Fitting a nanobody to a RusA family endonuclease

The site on this RusA family endonuclease poses a problem of mixed chemistry. A helix displays a tryptophan and leucines among acidic and basic side chains, and a neighbouring strand adds more negative charge. A binder, here a nanobody of 117 residues, has to cover nonpolar surface while accommodating charged groups that are costly to take out of water.

Target sequence: MKVFLVIDGEPVGKERPRMNSITKRIYTPNKTRDYEELIKWLYQSKVKYRFTGYIKMTLRCYYSIAKSNSKKIKEQKRNNVLRPNKKPDIDNVVKIIADSLNEIAYKDDTQIVEVVASKYYSDKPRVEVILEDVI

Starting nanobody: QWQLVESGGGLVQAGGSLRLSCTASGFAVRDYNMGWYRQTAGNEREWVAFIFIGGLTEYADSVKGRFTISRDNAKNTVYLQMNSLKPEDTAVYYCAARARGSYTASWGQGTPVTVSS

Computed backbone of the complex, before any changes:
Amino acid sequence: MKVFLVIDGEPVGKERPRMNSITKRIYTPNKTRDYEELIKWLYQSKVKYRFTGYIKMTLRCYYSIAKSNSKKIKEQKRNNVLRPNKKPDIDNVVKIIADSLNEIAYKDDTQIVEVVASKYYSDKPRVEVILEDVI
Amino acid sequence: QWQLVESGGGLVQAGGSLRLSCTASGFAVRDYNMGWYRQTAGNEREWVAFIFIGGLTEYADSVKGRFTISRDNAKNTVYLQMNSLKPEDTAVYYCAARARGSYTASWGQGTPVTVSS
């Protein structure tokens, strides 16, 4: 089985939990929490399949092209001659996607036995998620 | 008592605009993931637009670029600005509130929207 999901917007990576200096509570920033909720909601609303076996995850992470770039630089980014060398790090993007889909797309992300992840530039920033059964 | 009250629905010509409002009482909209759904007769409710607690927005593909969800925490109200309306946008529109991580939503009673050709 092969599932394709698109998460619109600039890629977001898993962040370390933070502590509120006054309350001493551990917290996750609101932006990261919203992104996690979006991933869960998108899968639940668009995909009915749940993976019970081994999984291959493929991510294509599309970062925005700055409006201030020259026309030549923008074209090089659109054509993937230039690739993103900026945050979020690709491993943190993998982590937020994989963690967010626990108990939703699969029981546990330990079922993921293969990961392919790539950074690209695009005029339409997004993360494309492909999940496939591994036979 | 928790309530969501939608308003602003009505009859509009194709290509026109409407703004729906959803006013909450009994809870603060800033503390909930808020959304708009719509339903045609004999069909399941379908998701339209969502605004998360931190302000992130998302739209169904069929309305992306035409509809805008927003929230006014001071008025305890969520809006849906609907532009470039099409006859297929005809439905009863429902406001919904979901706590973070909750499987269930609180619903309004709905406001009908009719888009004529």

Each effect described here comes from a structure prediction model's scoring of the interface, and neither structures nor outcomes are experimentally confirmed. Numbering is sequential along each chain and follows no antibody scheme. Every replacement is made in the template, the best nanobody so far.

At the start, the nanobody's CDR2 loop lies against target Asp34, Glu37 and Leu38, while its framework residue Trp47 and CDR2 residue Phe50 meet target Trp41. Binder Asn33 hydrogen-bonds to target Glu37, and binder Lys64 forms a salt bridge with target Asp8.

What does Arg100→Tyr do in CDR3?

Result: The variant is predicted to bind far worse. The arginine lies against target Arg33 and Glu37, hydrogen-bonds to the backbone of the former despite their like charges, and forms a salt bridge with target Asp34. With tyrosine, the nanobody cannot be placed reliably, so the starting interface may depend on those polar links.

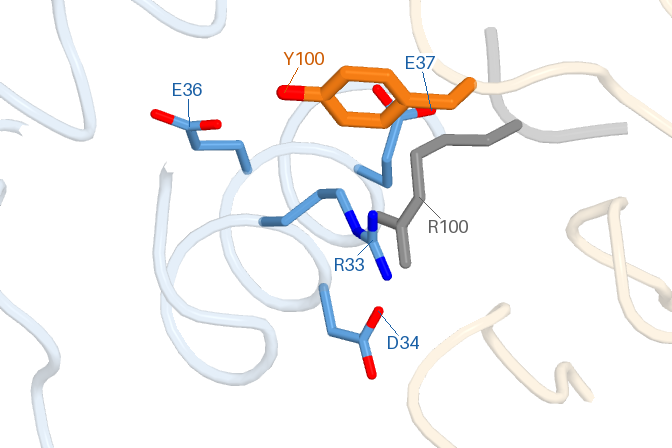
Arg100→Tyr beside target Arg33, Asp34, Glu36 and Glu37, with the old side chain gray, the new one orange and target residues blue. Each close-up shows one of several predicted models, with close polar atoms joined by dashes; the text counts only contacts that most of the models share.

How does Ile53→Asn fare in CDR2?

Result: It is far inferior by the score. The isoleucine only grazes target Asp34, yet the variant has no dependable binding position. So slight a contact does not explain the loss.

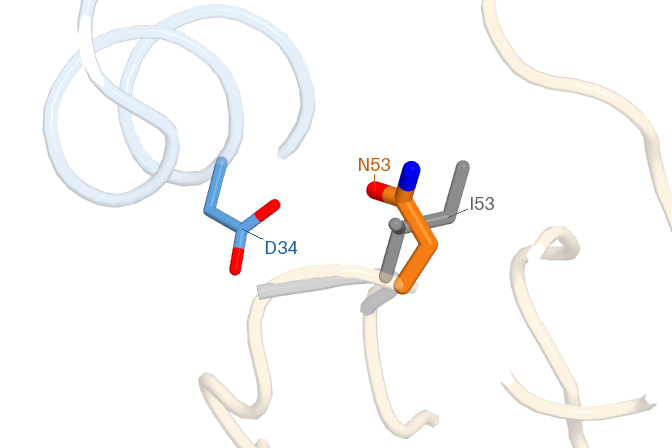
Ile53→Asn near target Asp34, with the variant laid onto the template's pose.

What follows from Ala105→Ile in CDR3?

Result: Predicted binding is about the same, and the template keeps alanine. Neither side chain makes steady contact with the target. Binder Arg98 comes to rest on target Trp41, without evident benefit.

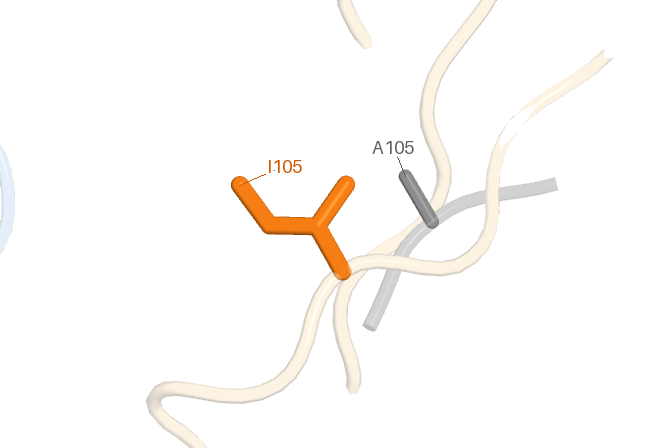
Ala105→Ile, with no target residue close enough to be drawn.

What is the effect of Phe52→Ile in CDR2?

Result: The replacement is predicted to impair binding. The phenyl ring spreads across target Asp34, Glu37 and Leu38, whereas isoleucine leaves the docking uncertain. Both are nonpolar, which suggests that the ring's breadth and flatness matter here.

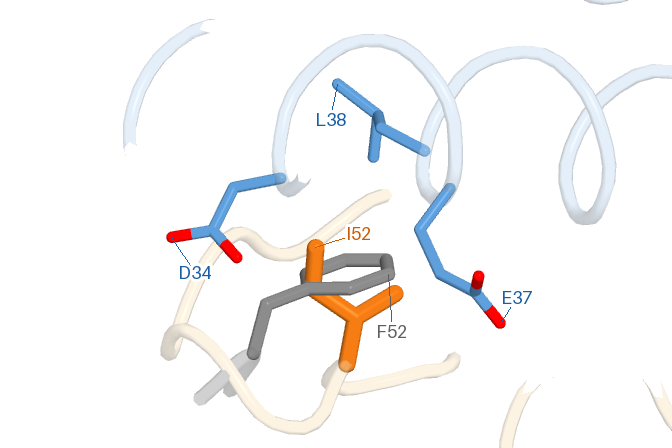
Phe52→Ile with target Asp34, Glu37 and Leu38.

How does Tyr103→Leu in CDR3 compare with the template?

Result: The two are about level by the score, and the replacement is not kept. Tyrosine merely brushes target Gln44, while leucine settles against it. Closer contact with this polar side chain apparently adds little by itself.

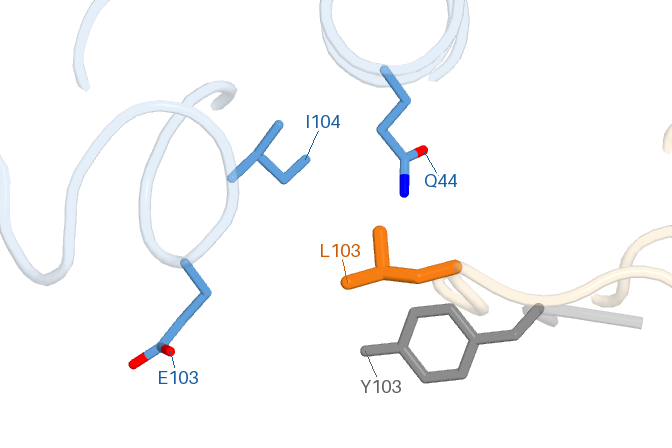
Tyr103→Leu with target Gln44, Glu103 and Ile104.

What happens with Gly54→Ala in CDR2?

Result: Predicted binding hardly changes, so glycine stays. The hydrogen bond to target Asp34 comes from the binder's backbone and survives, and alanine adds a contact with target Asn30. Elsewhere, binder Asp61 comes near the like charge of target Asp8. There seems to be room for a methyl group, but no net reward.

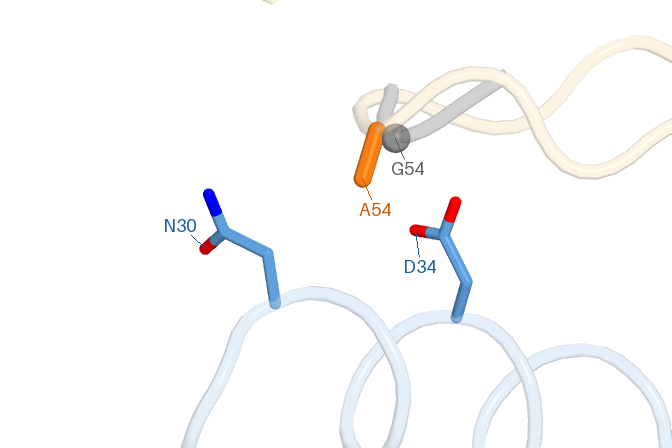
Gly54→Ala with target Asn30 and Asp34.

What do Ile53→Lys, Gly54→Arg and Gly101→Tyr do together?

Result: They are predicted to impair binding severely. In the template, Gly54 bonds through its backbone to target Asp34, while binder Ile53 and Gly101 skim target Asp34 and Glu37, respectively. The variant yields no trustworthy complex, although positive charges might seem suited to these acids. Crowding where the glycines sat is plausible, but no single replacement can be blamed.

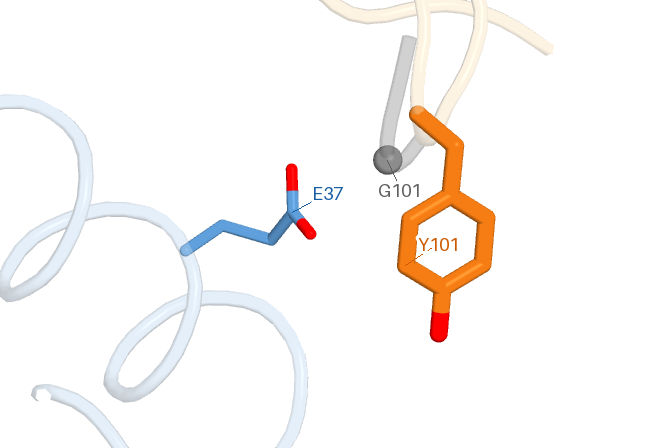
Gly101→Tyr near target Glu37, with the variant laid onto the template's pose.

And what of Gly54→His alone?

Result: By the score, this variant is far inferior. Glycine's backbone bond to target Asp34 gives way to an interface that cannot be modelled with confidence. Since alanine is tolerated, the likely difficulty is fitting a bulky ring into this turn.

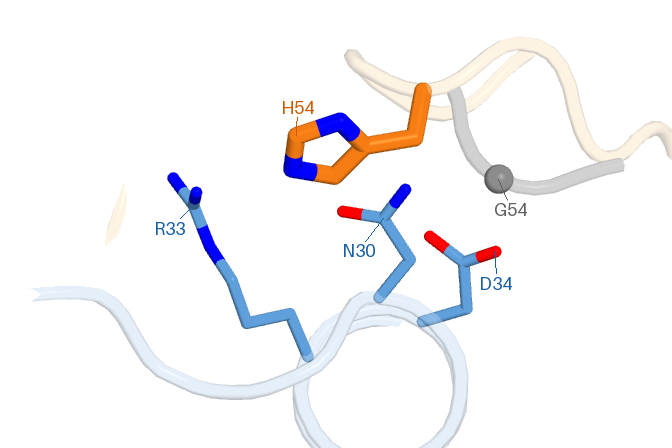
Gly54→His with target Asn30, Arg33 and Asp34.

What does Glu58→Tyr do in CDR2?

Result: The variant is predicted to bind far better and becomes the template. Glutamate touches target Leu38 but holds a negative charge close to target Asp8. Tyrosine hydrogen-bonds to both the side chain and the backbone of that aspartate, and lies against it and target Leu38 and Leu42. The gain probably comes from turning repulsion into hydrogen bonding while covering more nonpolar surface. Hydrogen bonds also appear from binder Tyr37 to target Trp41 and from binder Arg98 to target Gln44, although binder Asp61 now sits near target Asp8.

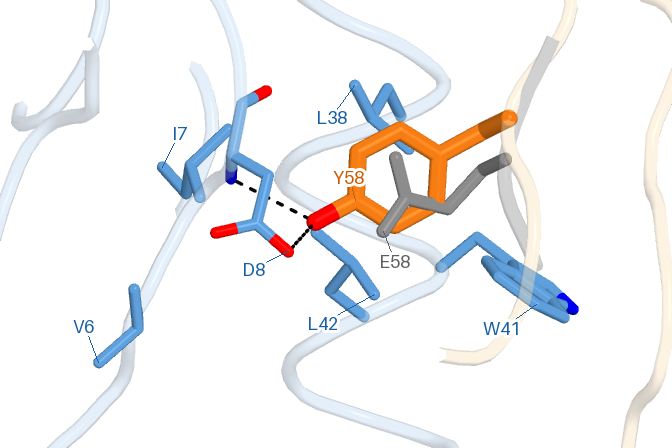
Glu58→Tyr with target Val6, Ile7, Asp8, Leu38, Trp41 and Leu42.

How does the combination of Phe52→Asn, Ala99→Lys and Arg100→Trp fare?

Result: It is predicted to bind far worse. In the template, Phe52 covers target Asp34, Glu37 and Leu38, binder Ala99 just reaches target Glu37, and binder Arg100 leans on target Arg33 and Glu37. No reliable arrangement emerges for the variant. Losing the phenyl ring may contribute, as with isoleucine earlier, but the effects cannot be separated.

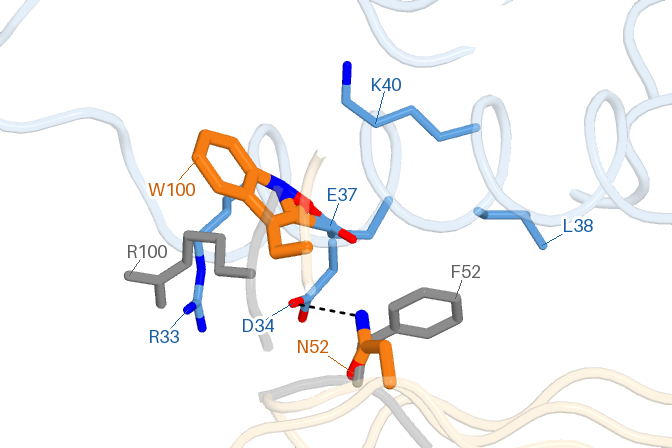
Phe52→Asn and Arg100→Trp with target Arg33, Asp34, Glu37, Leu38 and Lys40.

What comes of Tyr58→Ser?

Result: Serine is inferior by the score. It scarcely reaches target Leu38 and gives up tyrosine's contacts with target Asp8 and Leu42. Binder Tyr37 and Phe50 also lose interactions with target Trp41, as does binder Arg98 with target Gln44. Removing the original negative charge therefore seems only part of tyrosine's value, with the ring supplying reach and packing.

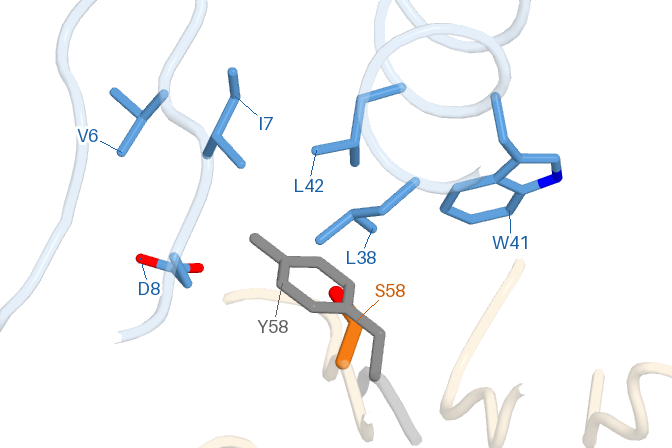
Tyr58→Ser with target Val6, Ile7, Asp8, Leu38, Trp41 and Leu42.

How does the template respond to Ile53→Gln?

Result: Predicted binding is essentially unchanged, and isoleucine stays. Both residues make only glancing contact with target Asp34. Polarity alone is thus a poor explanation for the asparagine result, although that variant had a different template.

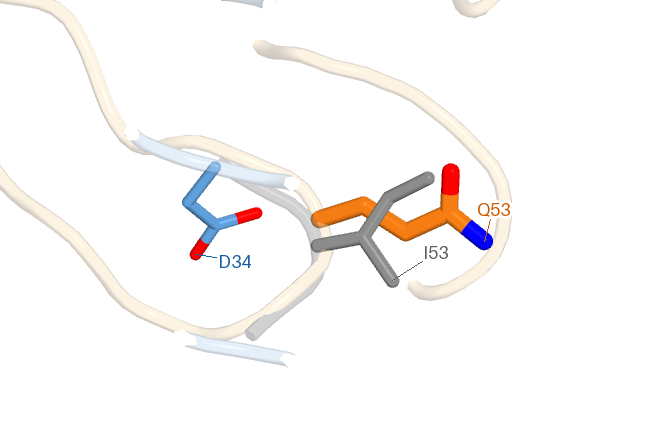
Ile53→Gln beside target Asp34.

What happens when CDR3 takes Arg98→Lys, Arg100→Tyr and Tyr103→Leu?

Result: The set is predicted to improve binding and is carried forward. Lys98 preserves the contact with target Trp41 and the hydrogen bond to target Gln44. Tyr100 still lies on target Arg33 and Glu37, without arginine's like charge. Leu103 stays against target Ile104 and trades a hydrogen bond to the backbone of target Glu103 for one from its own backbone to target Gln44. Binder Asn33 gains contact with target Trp41 as binder Trp47 loses it.

No replacement earns the credit alone. Tyr100 may be acceptable now because, in the template carrying Tyr58, Arg100 already lacks its original salt bridge and hydrogen bond.

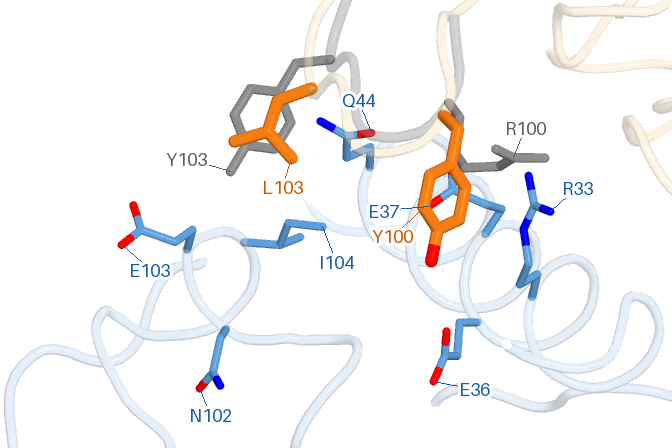
Tyr103→Leu and Arg100→Tyr with target Arg33, Glu37, Gln44, Glu103 and Ile104.

What does Ala105→Ile do on this template?

Result: The variant is superior by the score and becomes the template. Alanine has no lasting target contact, but isoleucine reaches target Trp41, a suitable partner for a branched nonpolar side chain. Binder Phe50 also gains contact with target Leu42. The same replacement was neutral earlier, so the intervening changes presumably bring this position within range.

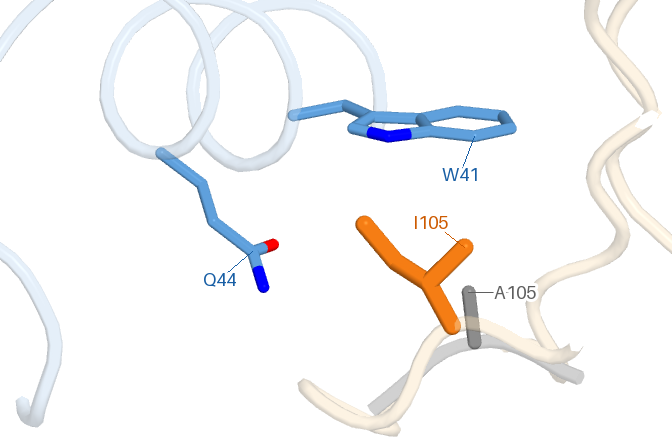
Ala105→Ile with target Trp41 and Gln44.

What is the joint effect of Gly35→Trp, Gly55→Glu and Leu103→Ser?

Result: Predicted binding is far worse. Binder Trp35, like the glycine, hardly meets target Trp41. Glu55 keeps the backbone bond to target Asp34, while Ser103 loses leucine's hold on target Gln44 and Ile104. Binder Tyr37 loses its hydrogen bonds to target Trp41 and Ser45, and binder Trp47 replaces binder Asn33 against that tryptophan. Disruption along this stretch of helix may explain the decline, though its source is not isolated.

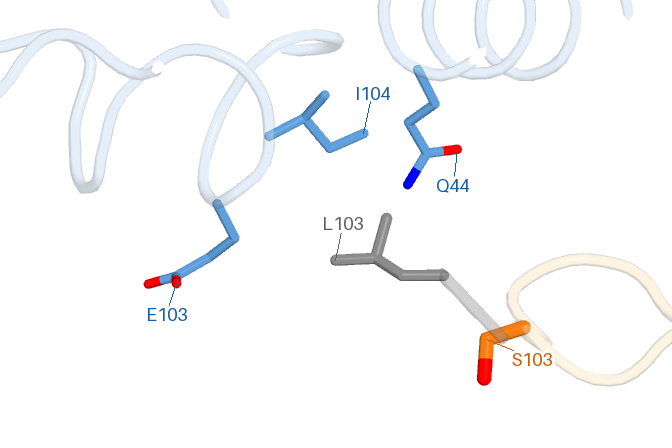
Leu103→Ser with target Gln44, Glu103 and Ile104.

Where does Leu103→Pro leave the design?

Result: It is about equal by the score, and leucine is retained. Proline keeps the backbone hydrogen bond to target Gln44 but drops the contact with target Ile104, suggesting that this packing is dispensable.

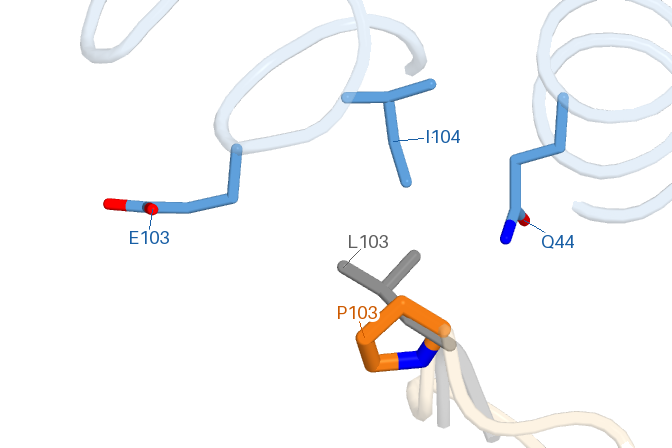
Leu103→Pro with target Gln44, Glu103 and Ile104.

How do Asn33→Glu, Tyr58→His and Tyr100→Arg fare together?

Result: The variant is far inferior by the score. Binder Glu33 exchanges a hydrogen bond to target Glu37 for a negative charge beside both that residue and target Asp34. His58 still touches target Asp8 and Leu38, but lacks the bond to the aspartate's backbone and the contact with target Leu42. Arg100 restores the salt bridge to target Asp34, along with the like charge near target Arg33. Framework contacts with target Leu42 and Ser45 disappear. Repulsion and reduced packing probably both contribute.

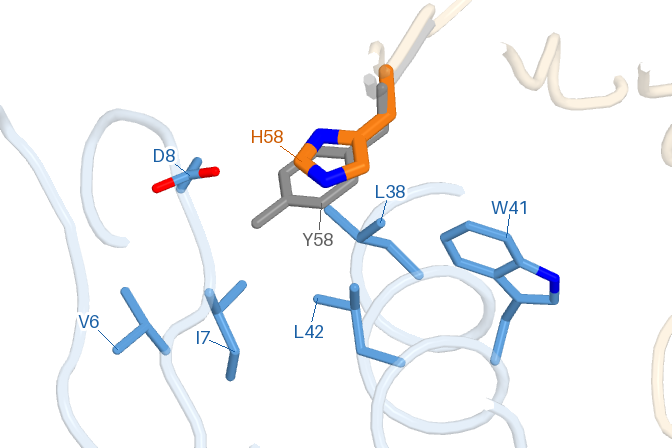
Tyr58→His with target Val6, Ile7, Asp8, Leu38, Trp41 and Leu42.

The best design carries Glu58→Tyr, Arg98→Lys, Arg100→Tyr, Tyr103→Leu and Ala105→Ile. It is predicted to bind far better than the starting nanobody, and its interface is modelled with confidence.

Final sequence: QWQLVESGGGLVQAGGSLRLSCTASGFAVRDYNMGWYRQTAGNEREWVAFIFIGGLTYYADSVKGRFTISRDNAKNTVYLQMNSLKPEDTAVYYCAAKAYGSLTISWGQGTPVTVSS

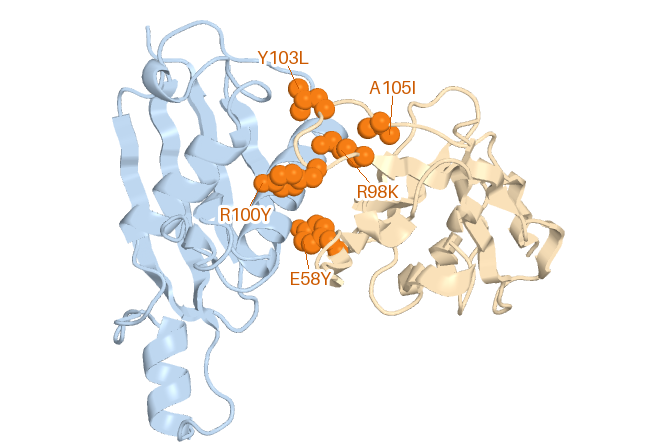
The whole final complex, with the target pale blue, the binder pale orange and side chains that differ from the start shown as orange spheres.

For this target, the predictions favor aromatic coverage of the helix, edged with hydrogen bonds. The clearest preference is tyrosine at binder position 58, spanning target Leu38 and Leu42 and bonding to the backbone of target Asp8. Position 52 favors a broad ring, while the backbone of binder residues 54 to 56 holds target Asp34. Target Trp41 is surrounded by binder side chains including Tyr37, Phe50, Phe52, Lys98 and Ile105, the last helping only once it can reach. At the edges, the favored design sets neutral Asn33 and Tyr100 against target Glu37, pairs its Lys64 with target Asp8, and bonds to target Gln44 through the backbone at position 103.

The predictions argue against acidic side chains facing target Asp8 and probably target Asp34 and Glu37, against bulk at binder position 54, and against smaller residues at 52 and 58. Preferences at 100 and 105 depend on the rest of the nanobody, so a replacement set aside on one template can merit another try on the next.